The target is a bacterial PPOX class F420-dependent oxidoreductase.

Target sequence: MAQMDRPQVDDFLAATRIAKLVTLNADGSPNVVPVWFEWDGAEALVFTTRTSAKVRRIRRDPRVALSVEEGVGVPEAWVSIEGTATVESAGAWSLIERLTPRYYDAVKARETLLSWGQMKDEWVVIRVEPARIRSSAPEG

Starting minibinder: SDDAGIILTEDDLPKYFEFAKSILKRYGSYIFINDKGEPVKVTEKSFKKMSEEEKNDLYRYMKRMFKPLLD

Co-folded model of the target and the binder:
Amino acid sequence: MAQMDRPQVDDFLAATRIAKLVTLNADGSPNVVPVWFEWDGAEALVFTTRTSAKVRRIRRDPRVALSVEEGVGVPEAWVSIEGTATVESAGAWSLIERLTPRYYDAVKARETLLSWGQMKDEWVVIRVEPARIRSSAPEG
Amino acid sequence: SDDAGIILTEDDLPKYFEFAKSILKRYGSYIFINDKGEPVKVTEKSFKKMSEEEKNDLYRYMKRMFKPLLD
Repeated sequence: MAQMDRPQVDDFLAATRIAKLVTLNADGSPNVVPVWFEWDGAEALVFTTRTSAKVRRIRRDPRVALSVEEGVGVPEAWVSIEGTATVESAGAWSLIERLTPRYYDAVKARETLLSWGQMKDEWVVIRVEPARIRSSAPEG
Repeated sequence: SDDAGIILTEDDLPKYFEFAKSILKRYGSYIFINDKGEPVKVTEKSFKKMSEEEKNDLYRYMKRMFKPLLD
């Protein structure tokens, strides 16, 4: 097993995967939840509601981690991002429009976008700026 | 359990209704699809007058649309 080079990391993060987002509770203990995400080549973007507990945690303490991995039954590979997060409203609906059809089939994606689109001001983007990226993949 | 503040368990009916009420207050109305596949417009006024069957349809829709949300 070896660390990926940067092009390999970018390709791995560009694939559609469920990420695990770590945020910190008030007492400093970790919270971990699965999320959808987009890697833009520099930062990871996650959408949620503006009233989400993860938004409250990030505003209190912006330290986060995000992990993605291959599933069981294929050669082991993973990427871990450690860094800080900010929360912003701009671009949230566009992100939802890009991500929803990646994770849901066409019928479910259309229904979901119609439903969530009735409350477009409810959505925010969690923007994860990496401080450290770690990875592992099989050697060639 | 999800710590998103919206969806906790299948038996957490009051929290789904509190979320729906907050959306109605903020946005005025919401159109959902009932169990018969029909679009239904809900407002704060009509929400208060919903039958138990209508509330259960709204609950199931809100759960379906928000429970799989990975936040």

All structures and effects on binding here are computed, reflecting how a structure prediction model judges the interface, and none is measured.

The first candidate, Y30→N in the binder's first strand, ranks worse than the starting design. Y30 hydrogen-bonds to target S115 and rests against target Q118, and asparagine is probably too short to do both. The model cannot place the mutant reliably, so its contacts are unknown.

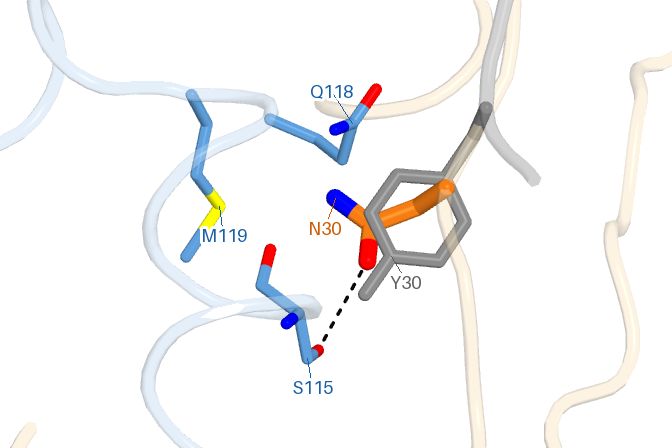
Binder Y30→N beside target S115, Q118 and M119, with the old side chain gray, the new one orange and target residues blue. Only one of the repeated predictions is pictured each time, with dashes for its possible hydrogen bonds; the description keeps to bonds found in a majority of the models.

Combining I31→Q, Y61→K and L70→V makes predicted binding far weaker. In the incumbent, strand residue I31 makes a backbone hydrogen bond to target Q118, Y61 in helix 3 hydrogen-bonds to target S115, and L70 in the C-terminal tail has no consistent partner. Losing the Y61 bond may contribute, but the new pose is uncertain and the mutations cannot be separated.

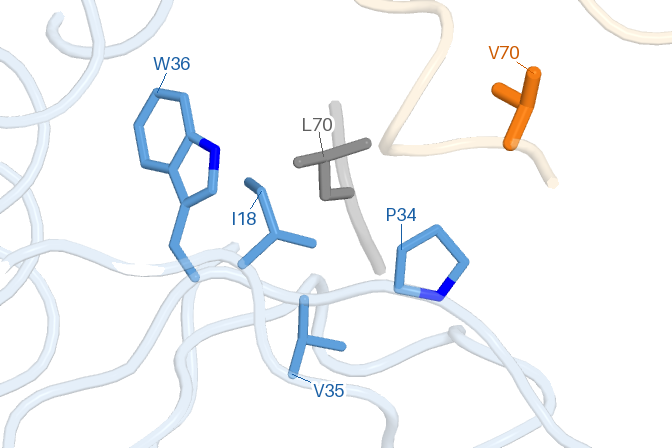
L70→V, with the variant overlaid on the earlier pose, near target I18, P34, V35 and W36.

D3→N with Y30→T ranks lower. Binder D3, in the N-terminal loop, has no lasting contact to lose, which points to position 30. Threonine keeps a hydroxyl but holds it close to the backbone, plausibly out of reach of target S115. There is no dependable pose to confirm this.

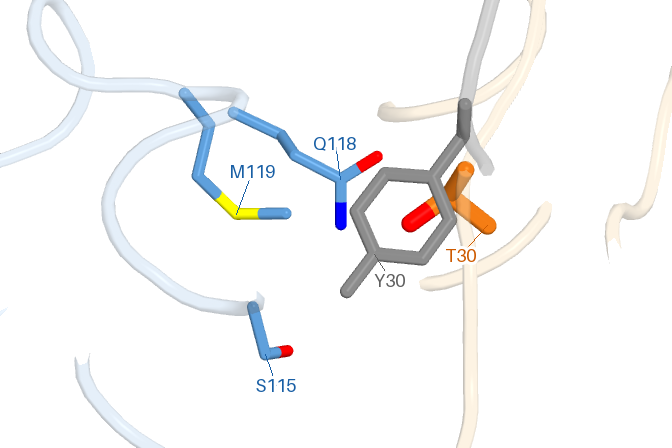
Y30→T beside target S115, Q118 and M119.

A4→N, R26→A and D71→F together leave the ranking about level, and the incumbent stays. In binder helix 1, alanine gives up R26's salt bridge to target E122, along with its contact with the similarly charged target R50. At the binder's C-terminus, F71 makes backbone hydrogen bonds to target K54 and R57, whereas D71 only grazes the surface. Binder position 4 stays out of contact. Gains and losses may cancel, or each may be small.

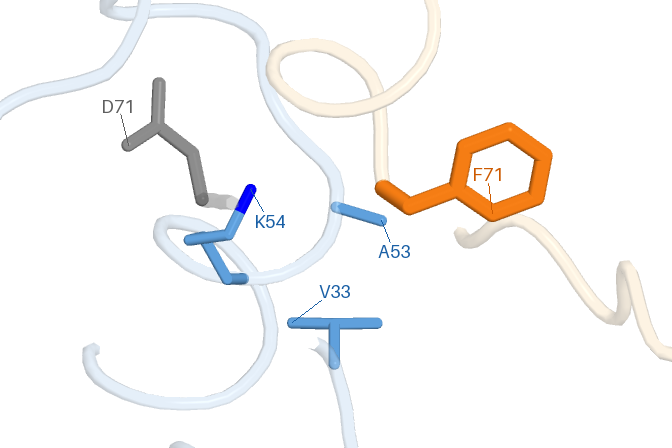
D71→F, with the old binder overlaid on the new pose, near target V33, A53 and K54.

The pair Y27→W and L70→F is predicted to destabilize the complex. Y27, in helix 1, lies against target M119, D121 and E122 and hydrogen-bonds to E122. Tryptophan may be too bulky there, although the enlarged tail residue could also be responsible, and the model offers no trustworthy arrangement.

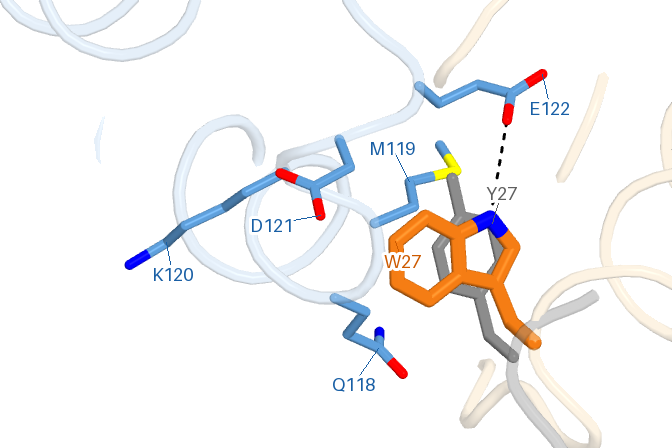
Y27→W beside the target stretch from Q118 to E122.

A candidate carrying Y27→F, Y30→A and M65→W ranks far worse. It removes the hydroxyls that bond to target E122 and S115. It also puts a large ring in helix 3, where M65 sits against target E111 and T112. With the resulting pose unresolved, no single mutation can take the blame.

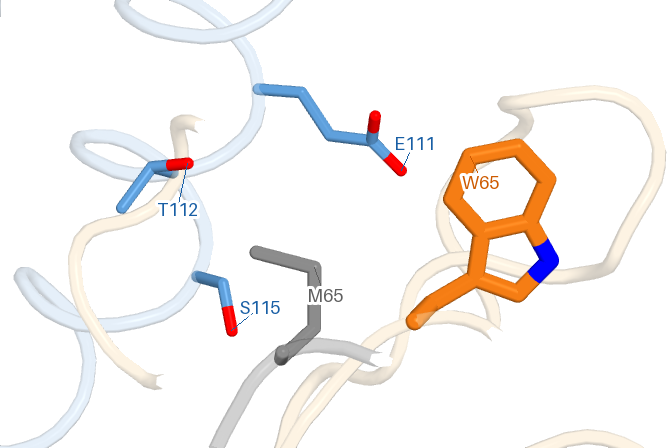
M65→W, with the variant overlaid on the earlier pose, near target E111, T112 and S115.

L13→I with Y27→F, both in helix 1, ranks better and becomes the incumbent. F27 loses the hydrogen bonds to target E122 but still covers target M119, D121 and E122, suggesting that the ring matters more than its hydroxyl. Binder position 13 has no regular target contact before or after. The contacts do not explain the gain.

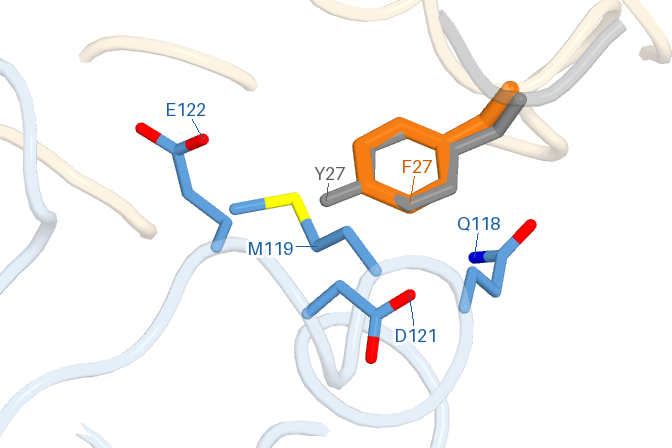
Y27→F beside target Q118, M119, D121 and E122.

With F66→V in helix 3, predicted binding is far weaker. F66 nestles against target W116, M119 and W123, a hydrophobic cluster well suited to an aromatic ring. Valine is also nonpolar but probably too small to span it, and the mutant has no well-defined placement.

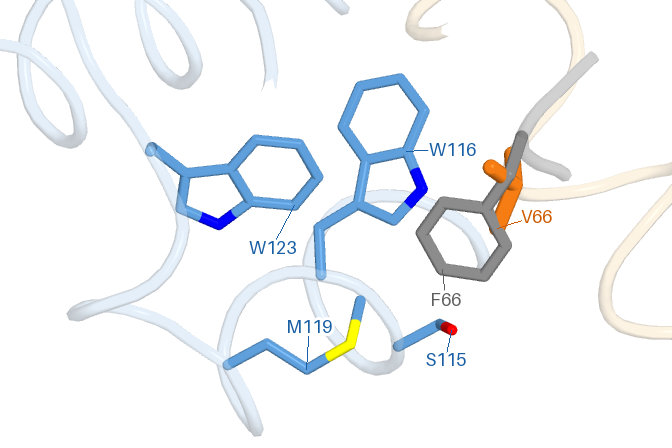
F66→V beside target S115, W116, M119 and W123.

Y30→S ranks far lower than the incumbent. Its pose is uncertain, but serine presumably can neither reach target S115 nor cover target Q118 as tyrosine does. A hydroxyl alone appears insufficient here.

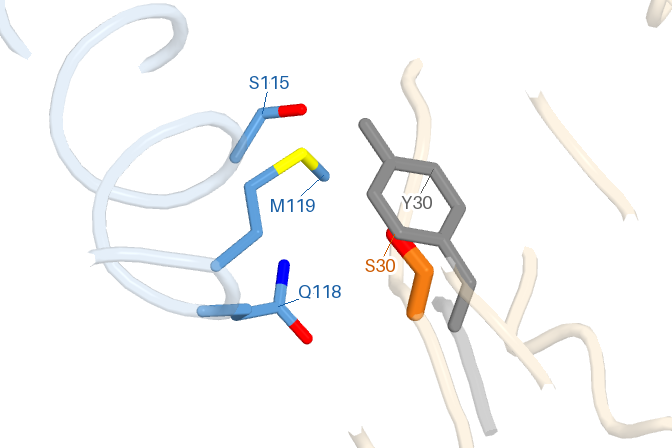
Y30→S beside target S115, Q118 and M119.

Together, I31→W and D71→N rank worse. W31 keeps its backbone bond to target Q118, adds another hydrogen bond to it, and lies against target L114, S115 and Q118. N71 trades a bond to target R57 for a further one to target K54. Binder R26 and L70 gain contacts, but binder Y30 loses its hold on target S115 and Q118, and binder F19 leaves target M119. The tryptophan may be displacing Y30 from a surface that the tyrosine serves better.

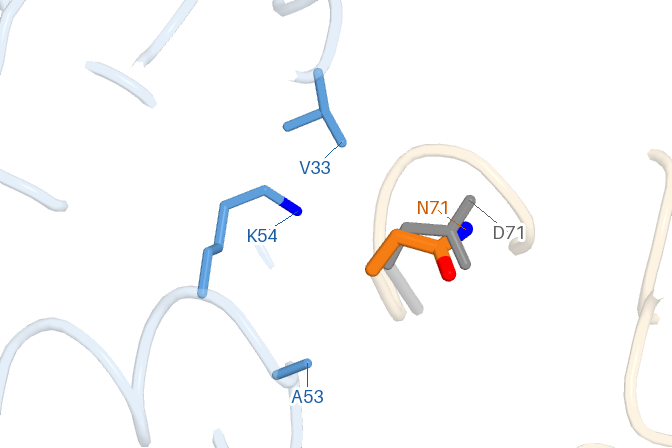
D71→N beside target V33, A53 and K54.

Y30→F plus F66→Q is predicted to destabilize the complex greatly. The first mutation deletes the hydroxyl that bonds to target S115, while the second offers a polar amide to target W116, M119 and W123. Either could be costly, and no reliable structure distinguishes them.

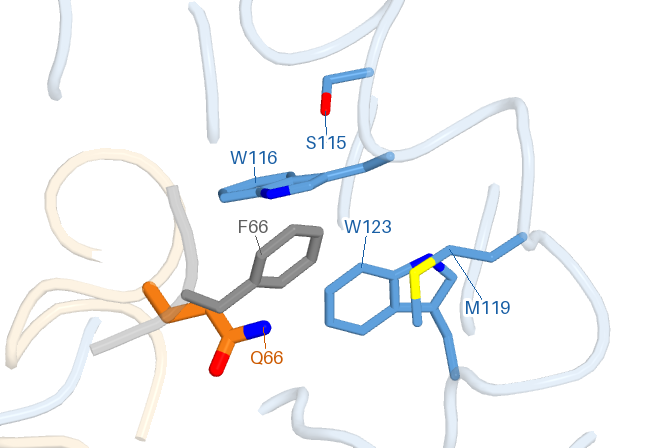
F66→Q beside target S115, W116, M119 and W123.

On its own, F66→M ranks lower. Methionine still meets target M119 and W123 but loses target W116, and a new backbone bond from binder L69 to target T49 does not make up the difference. The penalty is milder than with valine, consistent with a longer hydrophobic chain partly replacing the ring.

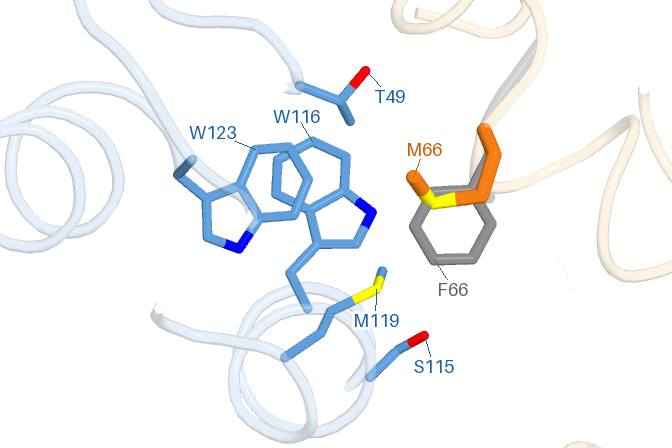
F66→M beside target T49, S115, W116, M119 and W123.

P68→G, in the loop after helix 3, makes predicted binding far stronger and is carried forward. Proline only brushes target K54, whereas G68 forms a backbone hydrogen bond with it. Neighbouring binder L69 switches its own backbone bond from target K54 to target T49. Replacing proline frees the backbone and restores an amide hydrogen, which likely lets the tail settle more comfortably along the target.

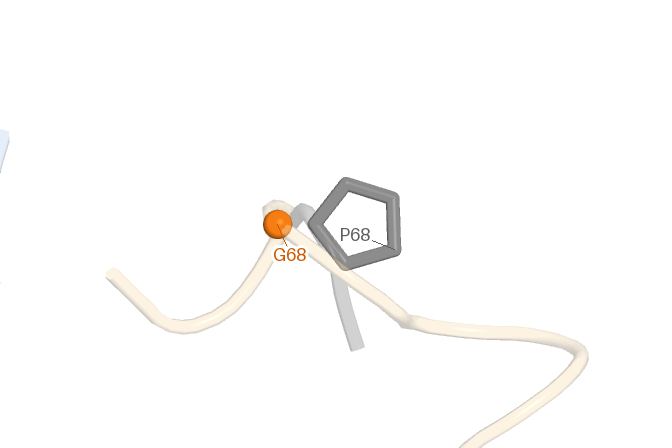
P68→G, with no target residue close enough to be drawn.

The candidate with F27→H and M65→L ranks worse. H27 retains the ring's contacts and hydrogen-bonds to target E122, while L65 extends its packing from target T112 to S115 and W116. Binder R26 and F66 also gain contacts. However, binder Y30 loses its bond to target S115, and binder F19 leaves target M119 and E122. Those losses, or the cost of burying a more polar ring, may outweigh the additions.

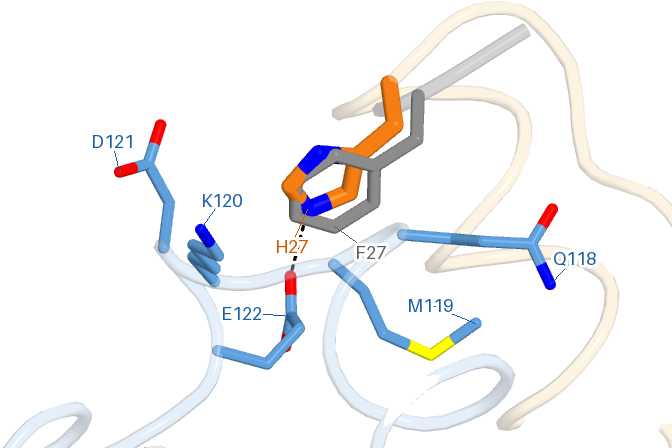
F27→H beside the target stretch from Q118 to E122.

D2→E, F27→Y and Y59→L jointly rank higher, and all three pass into the incumbent. The restored Y27 again hydrogen-bonds to the side chain and backbone of target E122, although binder F19 loses contact with target M119 and E122. Near the binder's N-terminus, E2 approaches the likewise negative target E111, while position 59 in helix 3 has no consistent partner in either form. The recovered bonds may help, but the reverse swap also appears in an improved candidate, so tyrosine cannot be given the credit.

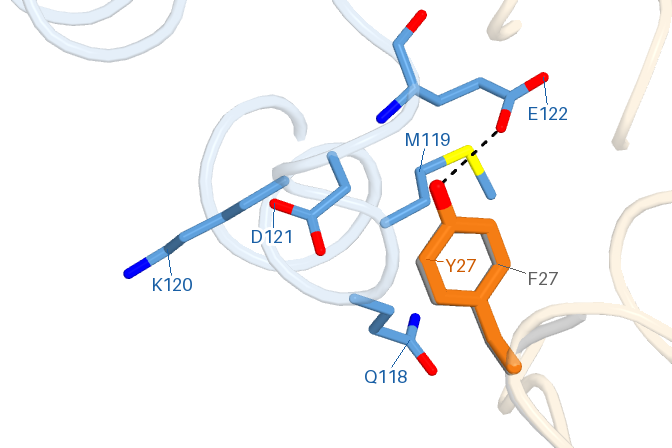
F27→Y beside the target stretch from Q118 to E122.

I31→T leaves predicted binding essentially unchanged and is not kept. Both residues bond to target Q118 through the backbone, which probably explains why this side-chain swap matters little.

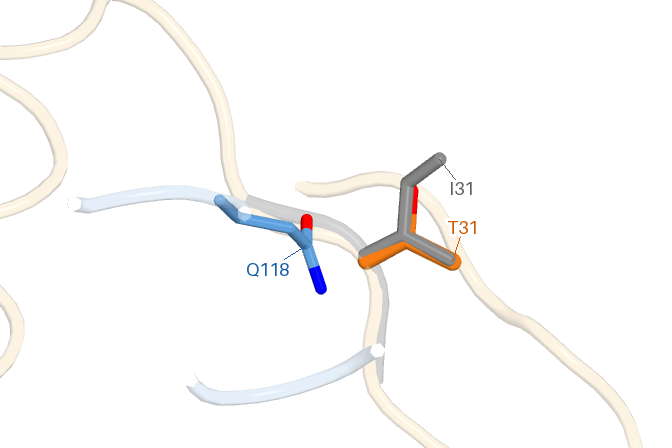
I31→T beside target Q118.

With I23→L, Y30→N and I31→K, the design ranks far worse. L23 in helix 1 preserves the contacts with target M119 and E122, and K31 keeps the backbone bond to target Q118. N30, however, loses the bond to target S115 and only skims target Q118 and M119, while binder R26 stops resting on target R50. Position 30 is the likeliest cause, since Y30→N alone also lowers the starting design's rank.

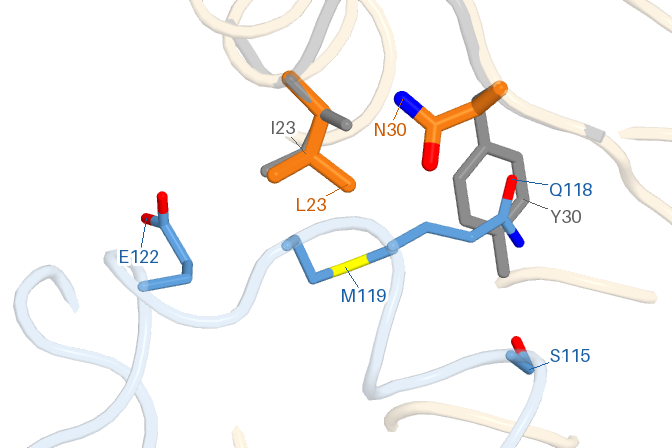
Y30→N and I23→L beside target S115, Q118, M119 and E122.

The best design overall carries D2→E, L13→I, Y59→L and P68→G, with position 27 back at tyrosine. It ranks far better than the start, and its interface is predicted with confidence.

Final sequence: SEDAGIILTEDDIPKYFEFAKSILKRYGSYIFINDKGEPVKVTEKSFKKMSEEEKNDLLRYMKRMFKGLLD

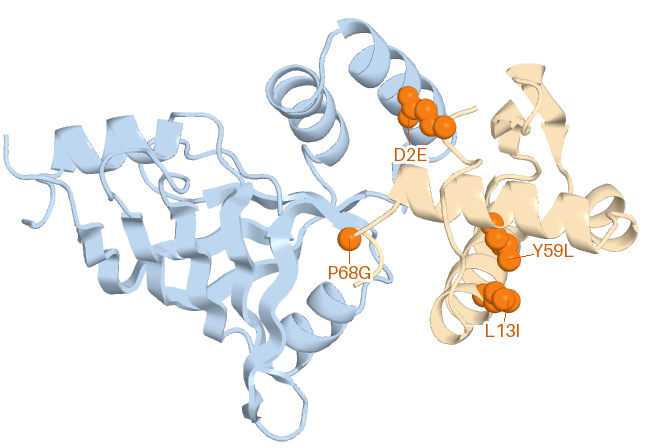
The whole final complex, with the target pale blue, the binder pale orange and side chains that differ from the start as orange spheres.

For this target, the predictions favor aromatic anchors and a flexible tail. Binder position 66 does best as phenylalanine against target W116, M119 and W123, with binder L69 alongside on target F47, W116 and W123. Position 30 does best as tyrosine, bonding to target S115 while covering Q118 and M119. Position 27 accepts tyrosine or phenylalanine against target M119, D121 and E122. Glycine is strongly favored over proline at position 68, with the backbone of binder residues 68 to 71 bonding to target T48, T49, A53, K54 and R57. Position 31 contributes through its backbone and accepts isoleucine or threonine.

The predictions argue against small side chains at binder position 30 and against smaller or polar replacements for binder F66. Tryptophan or histidine at 27, tryptophan at 31 and replacements for binder M65 also appear only in lower-ranked candidates, though always alongside other mutations. Added contacts are not favored when they come at the expense of the bond between binder Y30 and target S115.